# Side-chain changes in a nanobody directed at an acyl carrier protein

The site on this acyl carrier protein, from a candidate division NC10 bacterium, mixed two kinds of chemistry. Leucine, methionine and phenylalanine side chains lay among acidic residues on a largely helical surface, so a binder had to cover nonpolar patches while accommodating the carboxylates beside them. The binder was a 125-residue nanobody, numbered here sequentially along its chain.

Target sequence: MQAMKEQYSPMADGGTSYETILKDIFARLEPHAKSGRELSESTDLNRDLNLDSLAVMELMFELEDRFNISVPMNLLPEVSTIGDLAKLVQRIEARRR

Starting nanobody: QVQLVESGGGSVQAGGSLRLSCAASGQTSSISVSGWFRQAPGKEREGVAALNWKSGRTYYADSVKGRFTVSLDNAKNTVYLQMNSLKPEDTALYYCAALLGSLFSASANDNSEYWGQGTQVTVSA

The two are predicted to dock like this:
């Protein structure tokens, strides 16, 4: 029986894992972190990073390009924290074909 | 800095159409994102549509998707909101907003949102 290794490759580093998405968001938002404060899944986009509506939309445009997704604008109010954002991105990407 | 001037609001009957314009002046080459927002009496302001000036990508709220179209005329630095199949629920004060600078540009000195004064849209049954 031949091994099935010829079709298997590691998941792309920009794939679907929550951790991969989270790290990408952290890297993009690092310059906006308040002095001495580390970013985390619980970091609030507005309260902690002072990102207003258009800034969050710009971030979403970048993530849509990065992960090849389309996120409906009406889902953005569900997003308060970086963790919420990463989960949303992962959910939309998983449903894309 | 940027100045935004909306126009095109008015009163129409349900099923009608309107086209809003948002003319930008000033540091328009630094605009990254424009958005249309609306606020009905007694409600919080909500996002309606947005457009990335560099990529041309657009966003829409589900409540307007398929009925509203946001577009940009780069030559005129003007963002449009074409509103078709209008419903009484679309009645609101509509605002244009623009983000000057980019979260992702190291050269930006300033990430500031600029807002127009708003234009009223009234849709009667």
């Amino acid at each position: 029986m031949q091994a099935m290794k010829e079709q298997y490759s590691p998941m792309a580093d920009g794939g679907t894992s929550y951790e991969t998405i989270l790290k990408d968001i952290f890297a993009r938002l690092e310059p906006h972190a308040k002095s001495g404060r580390e970013l985390s899944e619980s970091t609030d986009l507005n309260r902690d990073l002072n990102l207003d509506s258009l800034a969050v939309m710009e971030l979403m445009f970048e993530l849509e390009d990065r992960f090849n997704i389309s996120v409906p604008m009406n889902l953005l109010p569900e997003v308060s924290t970086i963790g919420d954002l990463a989960k949303l991105v992962q959910r939309i990407e998983a449903r894309r074909r | 800095q940027v100045q935004l001037v909306e126009s095109g609001g008015g009163s129409v009957q349900a099923g009608g159409s309107l086209r809003l314009s948002c003319a930008a002046s000033g540091q328009t080459s630094s605009i990254s994102v424009s958005g249309w927002f609306r606020q009905a009496p007694g409600k919080e302001r909500e996002g309606v549509a947005a457009l990335n000036w560099k990529s041309g990508r657009t966003y829409y709220a589900d409540s307007v998707k398929g009925r509203f179209t946001v577009s940009l005329d780069n030559a005129k630095n003007t963002v449009y909101l074409q509103m078709n199949s209008l419903k009484p629920e679309d009645t609101a004060l509509y605002y244009c907003a623009a983000l000057l600078g980019s979260l992702f540009s190291a050269s930006a000195n300033d990430n500031s949102e600029y807002w127009g004064q708003g234009t009223q849209v009234t849709v009667s049954a």

In the starting model, the nanobody's CDR2 lay against target Phe61 and its neighbors, while CDR3 reached target Leu54, Glu58 and Leu59. Each candidate was made from, and compared with, the best design up to that point, called the working design. All structures and binding effects were computed, and none was tested experimentally.

## 1. Ser102Asn

With Ser102Asn, the binder's predicted hold on the target loosened. The hydroxyl of Ser102, in CDR3, had formed a hydrogen bond with target Glu58. Asparagine can also donate such a bond, but its longer amide may not have suited the spacing. The candidate could not be placed reliably on the target and was set aside.

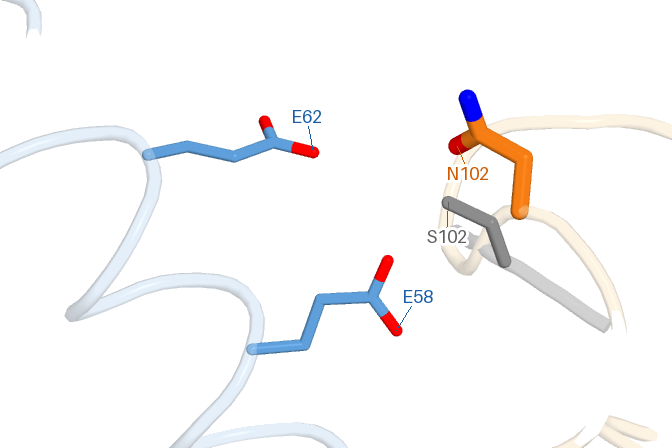
Ser102Asn near target Glu58 and Glu62, with the old side chain in gray, the new one in orange and target residues in blue. The close-ups each come from a single predicted structure, whose polar contacts are dashed; the text goes by what most predictions agree on, which may be fewer bonds.

## 2. Ser32Tyr and Asn52His

With Ser32Tyr and Asn52His introduced, the computed affinity fell. Ser32 in CDR1 had only grazed target Glu58, and Asn52 in CDR2 had rested against target Phe61. Both replacements added rings, but no dependable model of the complex emerged to show whether either was accommodated. Neither was kept.

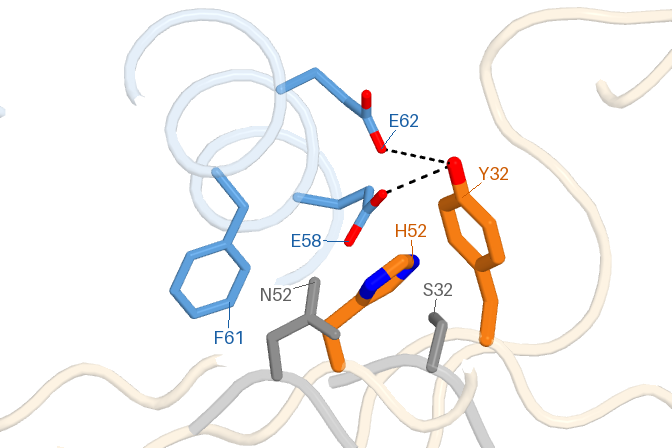
Ser32Tyr and Asn52His with target Glu58, Phe61 and Glu62.

## 3. Ser32Gly

Ser32Gly was predicted to render the binder less potent at binding than the working design. The binding mode became uncertain, which the loss of a marginal contact with target Glu58 did not explain. Glycine may have made CDR1 more flexible. Serine was retained.

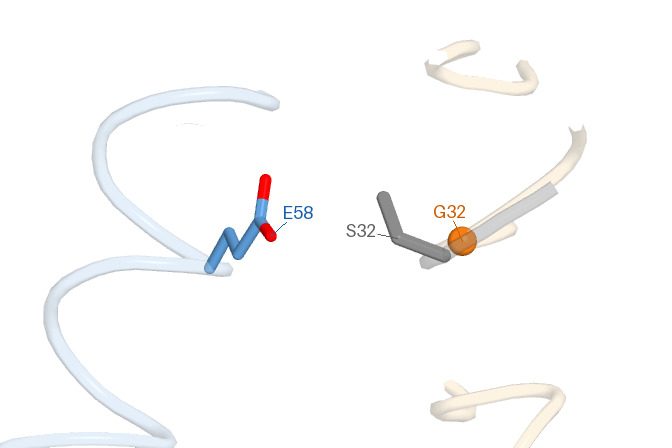
Ser32Gly beside target Glu58.

## 4. Ala108Phe

The modeled result of Ala108Phe was improved binding. Ala108 in CDR3 had made no consistent contact, whereas the phenylalanine ring reached target His32 and Ala55, plausibly covering surface that a methyl group could not.

CDR2 contacts shifted too. Binder Ala50 met target Phe61, and binder Tyr59 gained contact with target Leu76. That tyrosine also exchanged its hydrogen bonds to target Glu64 and the Met60 and Phe61 backbone for one to the Val71 backbone. This candidate became the working design.

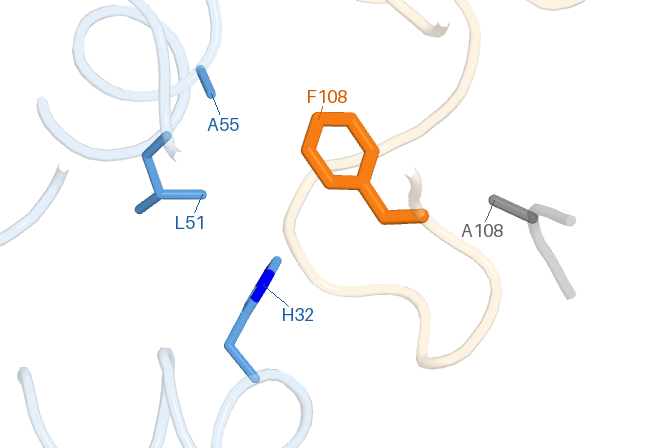
Ala108Phe near target His32, Leu51 and Ala55, with the old binder laid onto the new pose.

## 5. Leu103Ile and Glu113Ser

Leu103Ile and Glu113Ser, both in CDR3, gave what was likely a better binder than the working design in the models. Ile103 kept the backbone hydrogen bonds to target His32 and Glu58 and the packing against Leu51 and Leu59, while its other packing moved from His32 to Ala55 and Glu58.

Glu113 had held a negative charge close to target Asp52. Serine gave up the contacts with target Leu54 but replaced that like-charge pairing with a hydrogen bond to Asp52. Binder Asp110 also came against target Asn50. Relief of repulsion was a plausible contributor, although the two changes were not tested separately. Both were carried forward.

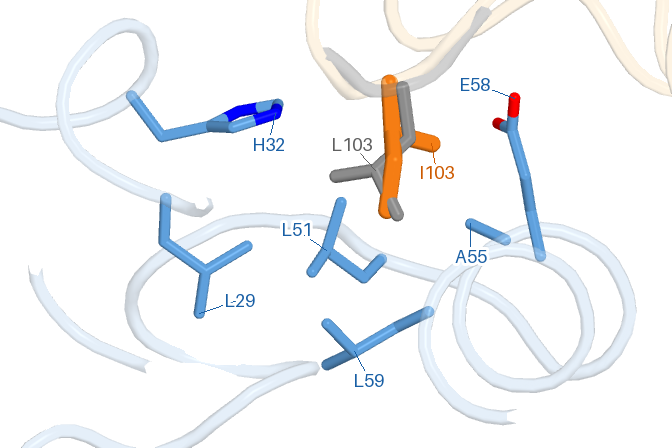
Leu103Ile among target His32, Leu51, Ala55, Glu58 and Leu59.

## 6. Ser113Met

Applied to the working design, Ser113Met strongly disfavored predicted binding. Methionine lay against target Asp52 and Leu54 but could not reproduce the serine's hydrogen bond, so the carboxylate apparently traded a polar partner for a nonpolar neighbor. Elsewhere, binder Ala50 lost contact with target Phe61, and binder Tyr59 with target Pro72. Serine stayed.

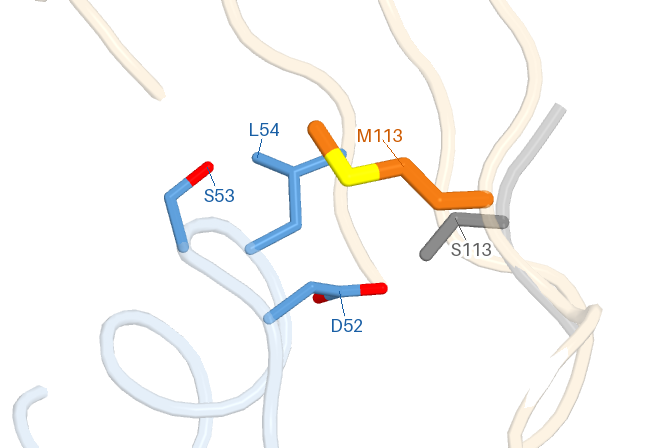
Ser113Met beside target Asp52, Ser53 and Leu54.

## 7. Phe104Leu

With Phe104Leu, the modeled hold on the target loosened markedly. The CDR3 ring had spanned target Arg28, Glu58, Leu59 and Glu62, whereas leucine reached only Arg28 and Glu62. Contact between binder Ala50 and target Phe61 also disappeared, as did the backbone hydrogen bond between binder Tyr60 and target Met73. Nonpolar character alone seemed insufficient without the ring's breadth, and the change was dropped.

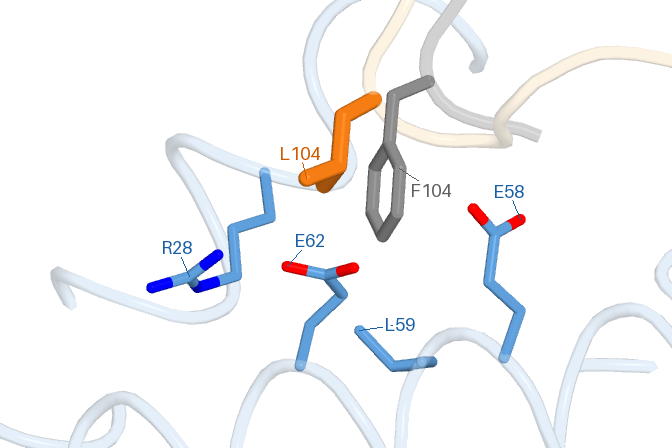
Phe104Leu with target Arg28, Glu58, Leu59 and Glu62.

## 8. Ser113Tyr

With Ser113Tyr introduced, the predicted affinity fell sharply, and no reliable pose was found. Tyrosine preserved a hydroxyl but carried it much farther from the backbone, probably too far to copy the serine's bond to target Asp52. The working design was unchanged.

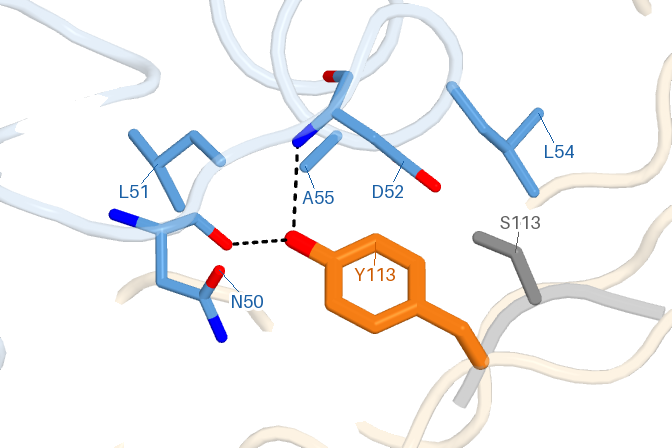
Ser113Tyr near target Asn50, Asp52, Leu54 and Ala55.

## 9. Ser34Lys

Ser34Lys was expected to make the binder far less potent at binding than the working design. Ser34 in CDR1 had made only faint contact with target Leu54, and the lysine variant had no well-defined placement. Despite the target's acidity, a long cation may have fitted poorly near this nonpolar patch. It was not kept.

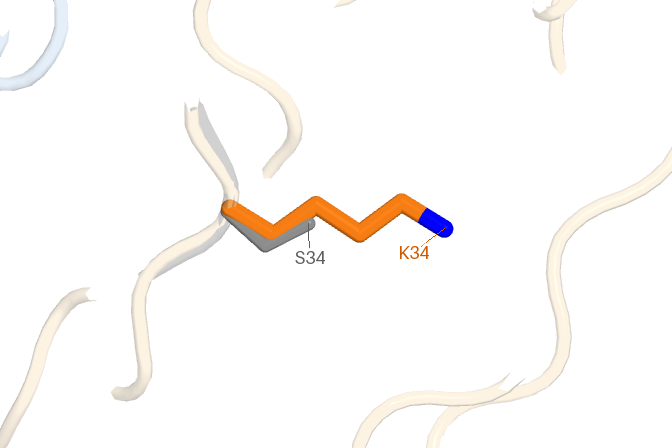
Ser34Lys, with the variant laid onto the earlier design's pose and no target residue close enough to be drawn.

## 10. Ala97Asp and Phe104Arg

The computed outcome of Ala97Asp with Phe104Arg was much poorer binding. Ala97 in CDR3 had touched target Leu54, and Phe104 had covered target Leu59 and the charged residues around it. Both changes put a charge where nonpolar packing had been, and either could have outweighed any attraction between arginine and the nearby glutamates. The complex could not be modeled with confidence, and both were discarded.

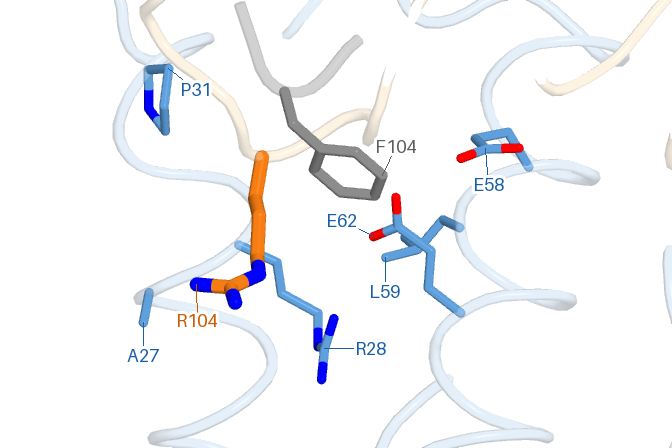
Phe104Arg near target Arg28, Glu58, Leu59 and Glu62.

## 11. Ile103Leu and Ser113Leu

Ile103Leu with Ser113Leu gave what the models indicated was likely a far poorer binder than the working design, with no trustworthy pose. Leu103 had been accommodated in earlier designs, while leucine at 113 removed the hydroxyl that bonded to target Asp52. The methionine and tyrosine results cast suspicion on position 113, but this pair did not isolate it. Neither change was retained.

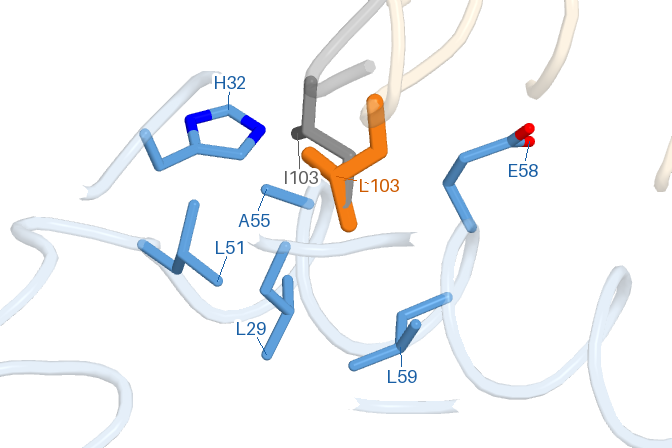
Ile103Leu among target His32, Leu51, Ala55, Glu58 and Leu59.

## 12. Ile103Val

Applied to the working design, Ile103Val heavily disfavored computed binding and left the binding mode unresolved. Isoleucine had nestled among target Leu51, Ala55, Glu58 and Leu59. Valine has the same branching but one carbon fewer, and since both leucine and isoleucine had been accommodated, it was probably too short to fill the space. Isoleucine remained.

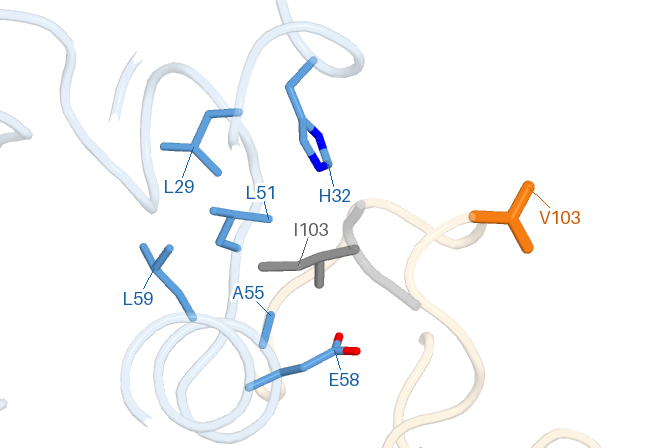
Ile103Val near target Leu51, Ala55, Glu58 and Leu59, with the variant laid onto the earlier design's pose.

## 13. Arg57His and Asp110Ala

With Arg57His and Asp110Ala, the predicted hold on the target was essentially unchanged. In CDR2, histidine kept the contact with target Phe61 but lost the arginine's salt bridge to Glu64. In CDR3, alanine still touched target Asn50 but no longer hydrogen-bonded to it. These polar bonds may have added little over interactions with water, although offsetting effects could not be excluded. The working design was retained.

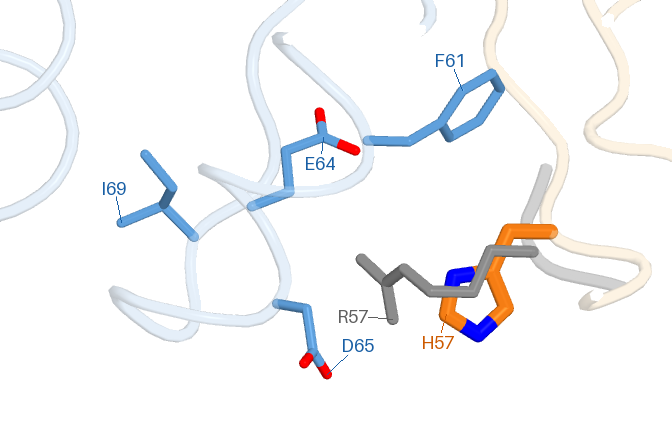
Arg57His beside target Phe61, Glu64, Asp65 and Ile69.

## 14. Ser32Val and Gly101Asp

With Ser32Val and Gly101Asp introduced, the modeled affinity fell. Valine in CDR1 made fuller contact with target Glu58 than serine had, and binder Arg57 gained packing against target Glu64. Asp101 in CDR3, like the glycine before it, only skirted Glu58. The contacts did not explain the decline, though an added negative charge near Glu58 or the loss of glycine's flexibility might have contributed. The pair was not carried forward.

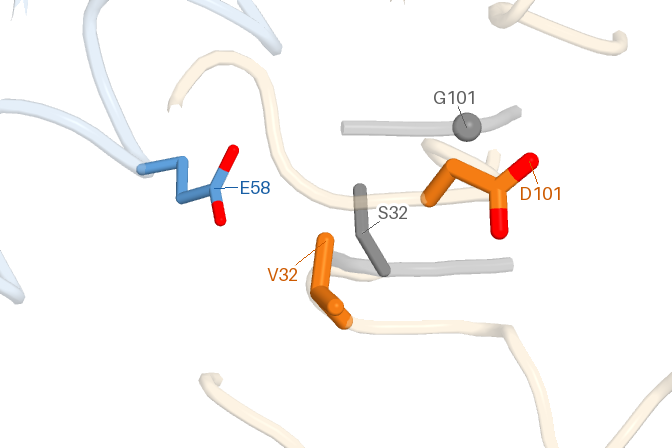
Ser32Val and Gly101Asp around target Glu58.

## 15. Ser102Lys

Ser102Lys was predicted to leave the binder much less potent at binding than the working design. Lysine could in principle have paired with target Glu58, the serine's hydrogen-bond partner, yet no credible pose was obtained. Together with the asparagine result, this suggested that a short donor mattered more here than complementary charge. Serine was kept.

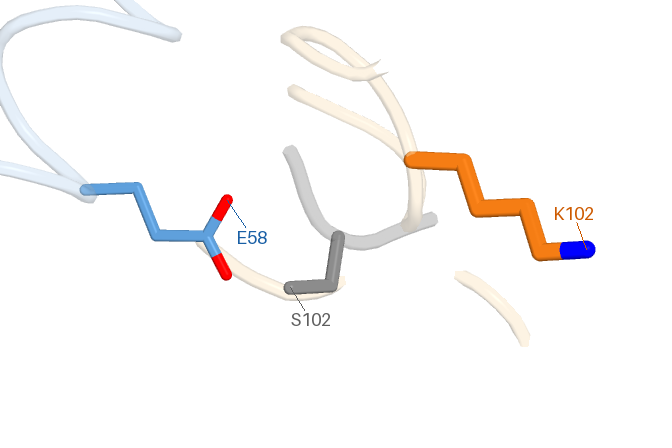
Ser102Lys beside target Glu58, with the variant laid onto the earlier design's pose.

## 16. Phe104Ala

The modeled consequence of Phe104Ala was far poorer binding, with the binder's placement uncertain. A methyl group could hardly span target Arg28, Glu58, Leu59 and Glu62 as the ring had. As with leucine, the loss of a broad packing surface was the probable cause, and phenylalanine stayed.

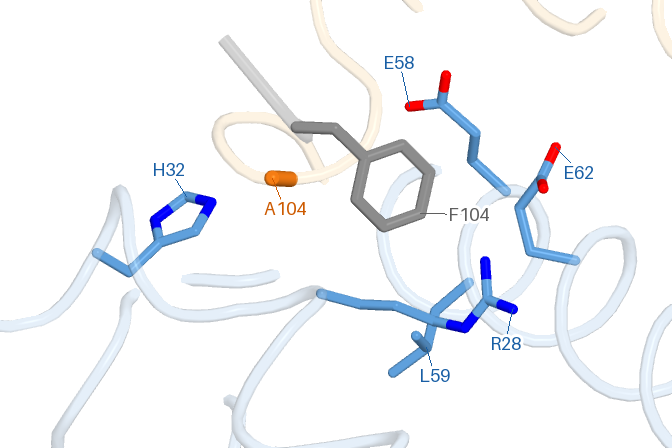
Phe104Ala near target Arg28, Glu58, Leu59 and Glu62, with the variant laid onto the earlier design's pose.

## 17. Tyr59Met

Tyr59Met in CDR2 gave what was, by prediction, likely a far better binder than the working design. Tyrosine had touched target Met57, Met60, Phe61, Glu64, Val71, Pro72, Met73 and Leu76, and had hydrogen-bonded to the Val71 backbone. Methionine lost that bond and contacted only Met60, Phe61 and Met73.

Around it, however, binder Ala50 reached target Met73, binder Arg57 packed against target Glu64, and framework Asp62 gained a hydrogen bond to target Asn74. A flexible, nonpolar side chain may have let this whole face settle more closely than the rigid ring allowed. The change was kept.

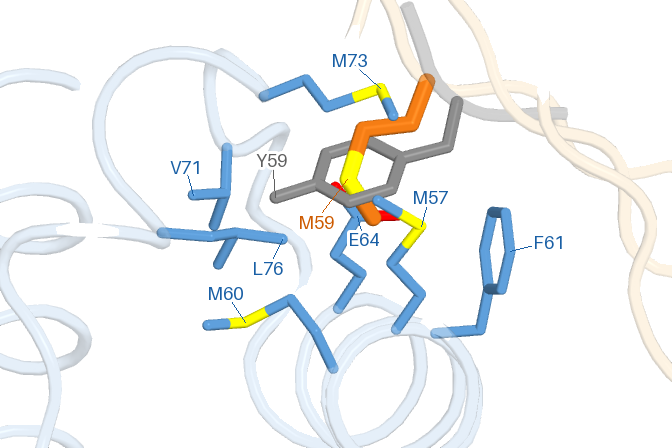
Tyr59Met among target Met57, Met60, Phe61, Val71 and Met73.

## The final design and the target's preferences

The best design overall combined Tyr59Met, Leu103Ile, Ala108Phe and Glu113Ser. It was predicted to bind far better than the starting nanobody, through a confidently modeled interface.

Final nanobody: QVQLVESGGGSVQAGGSLRLSCAASGQTSSISVSGWFRQAPGKEREGVAALNWKSGRTMYADSVKGRFTVSLDNAKNTVYLQMNSLKPEDTALYYCAALLGSIFSASFNDNSSYWGQGTQVTVSA

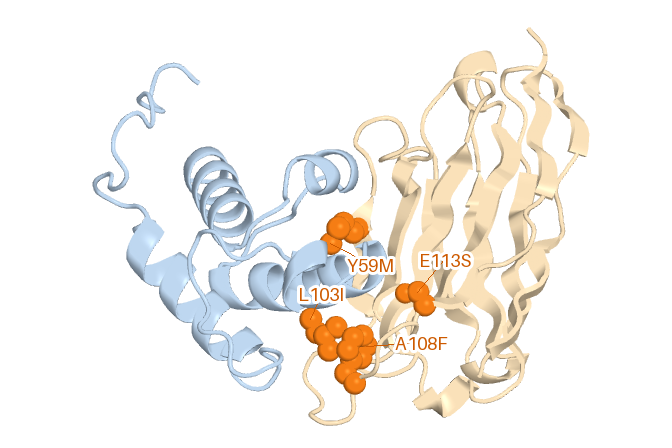
The final complex, with the target in pale blue, the binder in pale orange and the side chains that differ from the start as orange spheres.

The predictions favored nonpolar side chains of the appropriate shape over the target's hydrophobic patches. These were methionine at binder position 59 against target Met60, Phe61 and Met73, isoleucine at 103 against target Ala55 and Leu59, and phenylalanine at 104 across target Glu58, Leu59 and Glu62. Phenylalanine at 108 was favored when introduced, although it was not among the final model's contacts. Binder Val33, Phe37, Ala50, Ala97 and Leu99 supplied further nonpolar cover in that model.

Beside the target's carboxylates, the predictions favored short hydroxyl donors: binder Ser102 for target Glu58 and binder Ser113 for target Asp52. Backbone hydrogen bonds from binder Tyr60 to target Met73, and from binder position 103 to target His32 and Glu58, were present in both the starting and final models. The polar bonds of binder Arg57 and Asp110 appeared less important.

The models argued against shrinking binder residues 103 or 104, enlarging the serines at 102 or 113, and probably against keeping an acid beside target Asp52. No replacement of binder Ser32 was favored. Nor did the target's acidity make added positive charge useful, since every candidate that introduced lysine or arginine was predicted to bind far worse.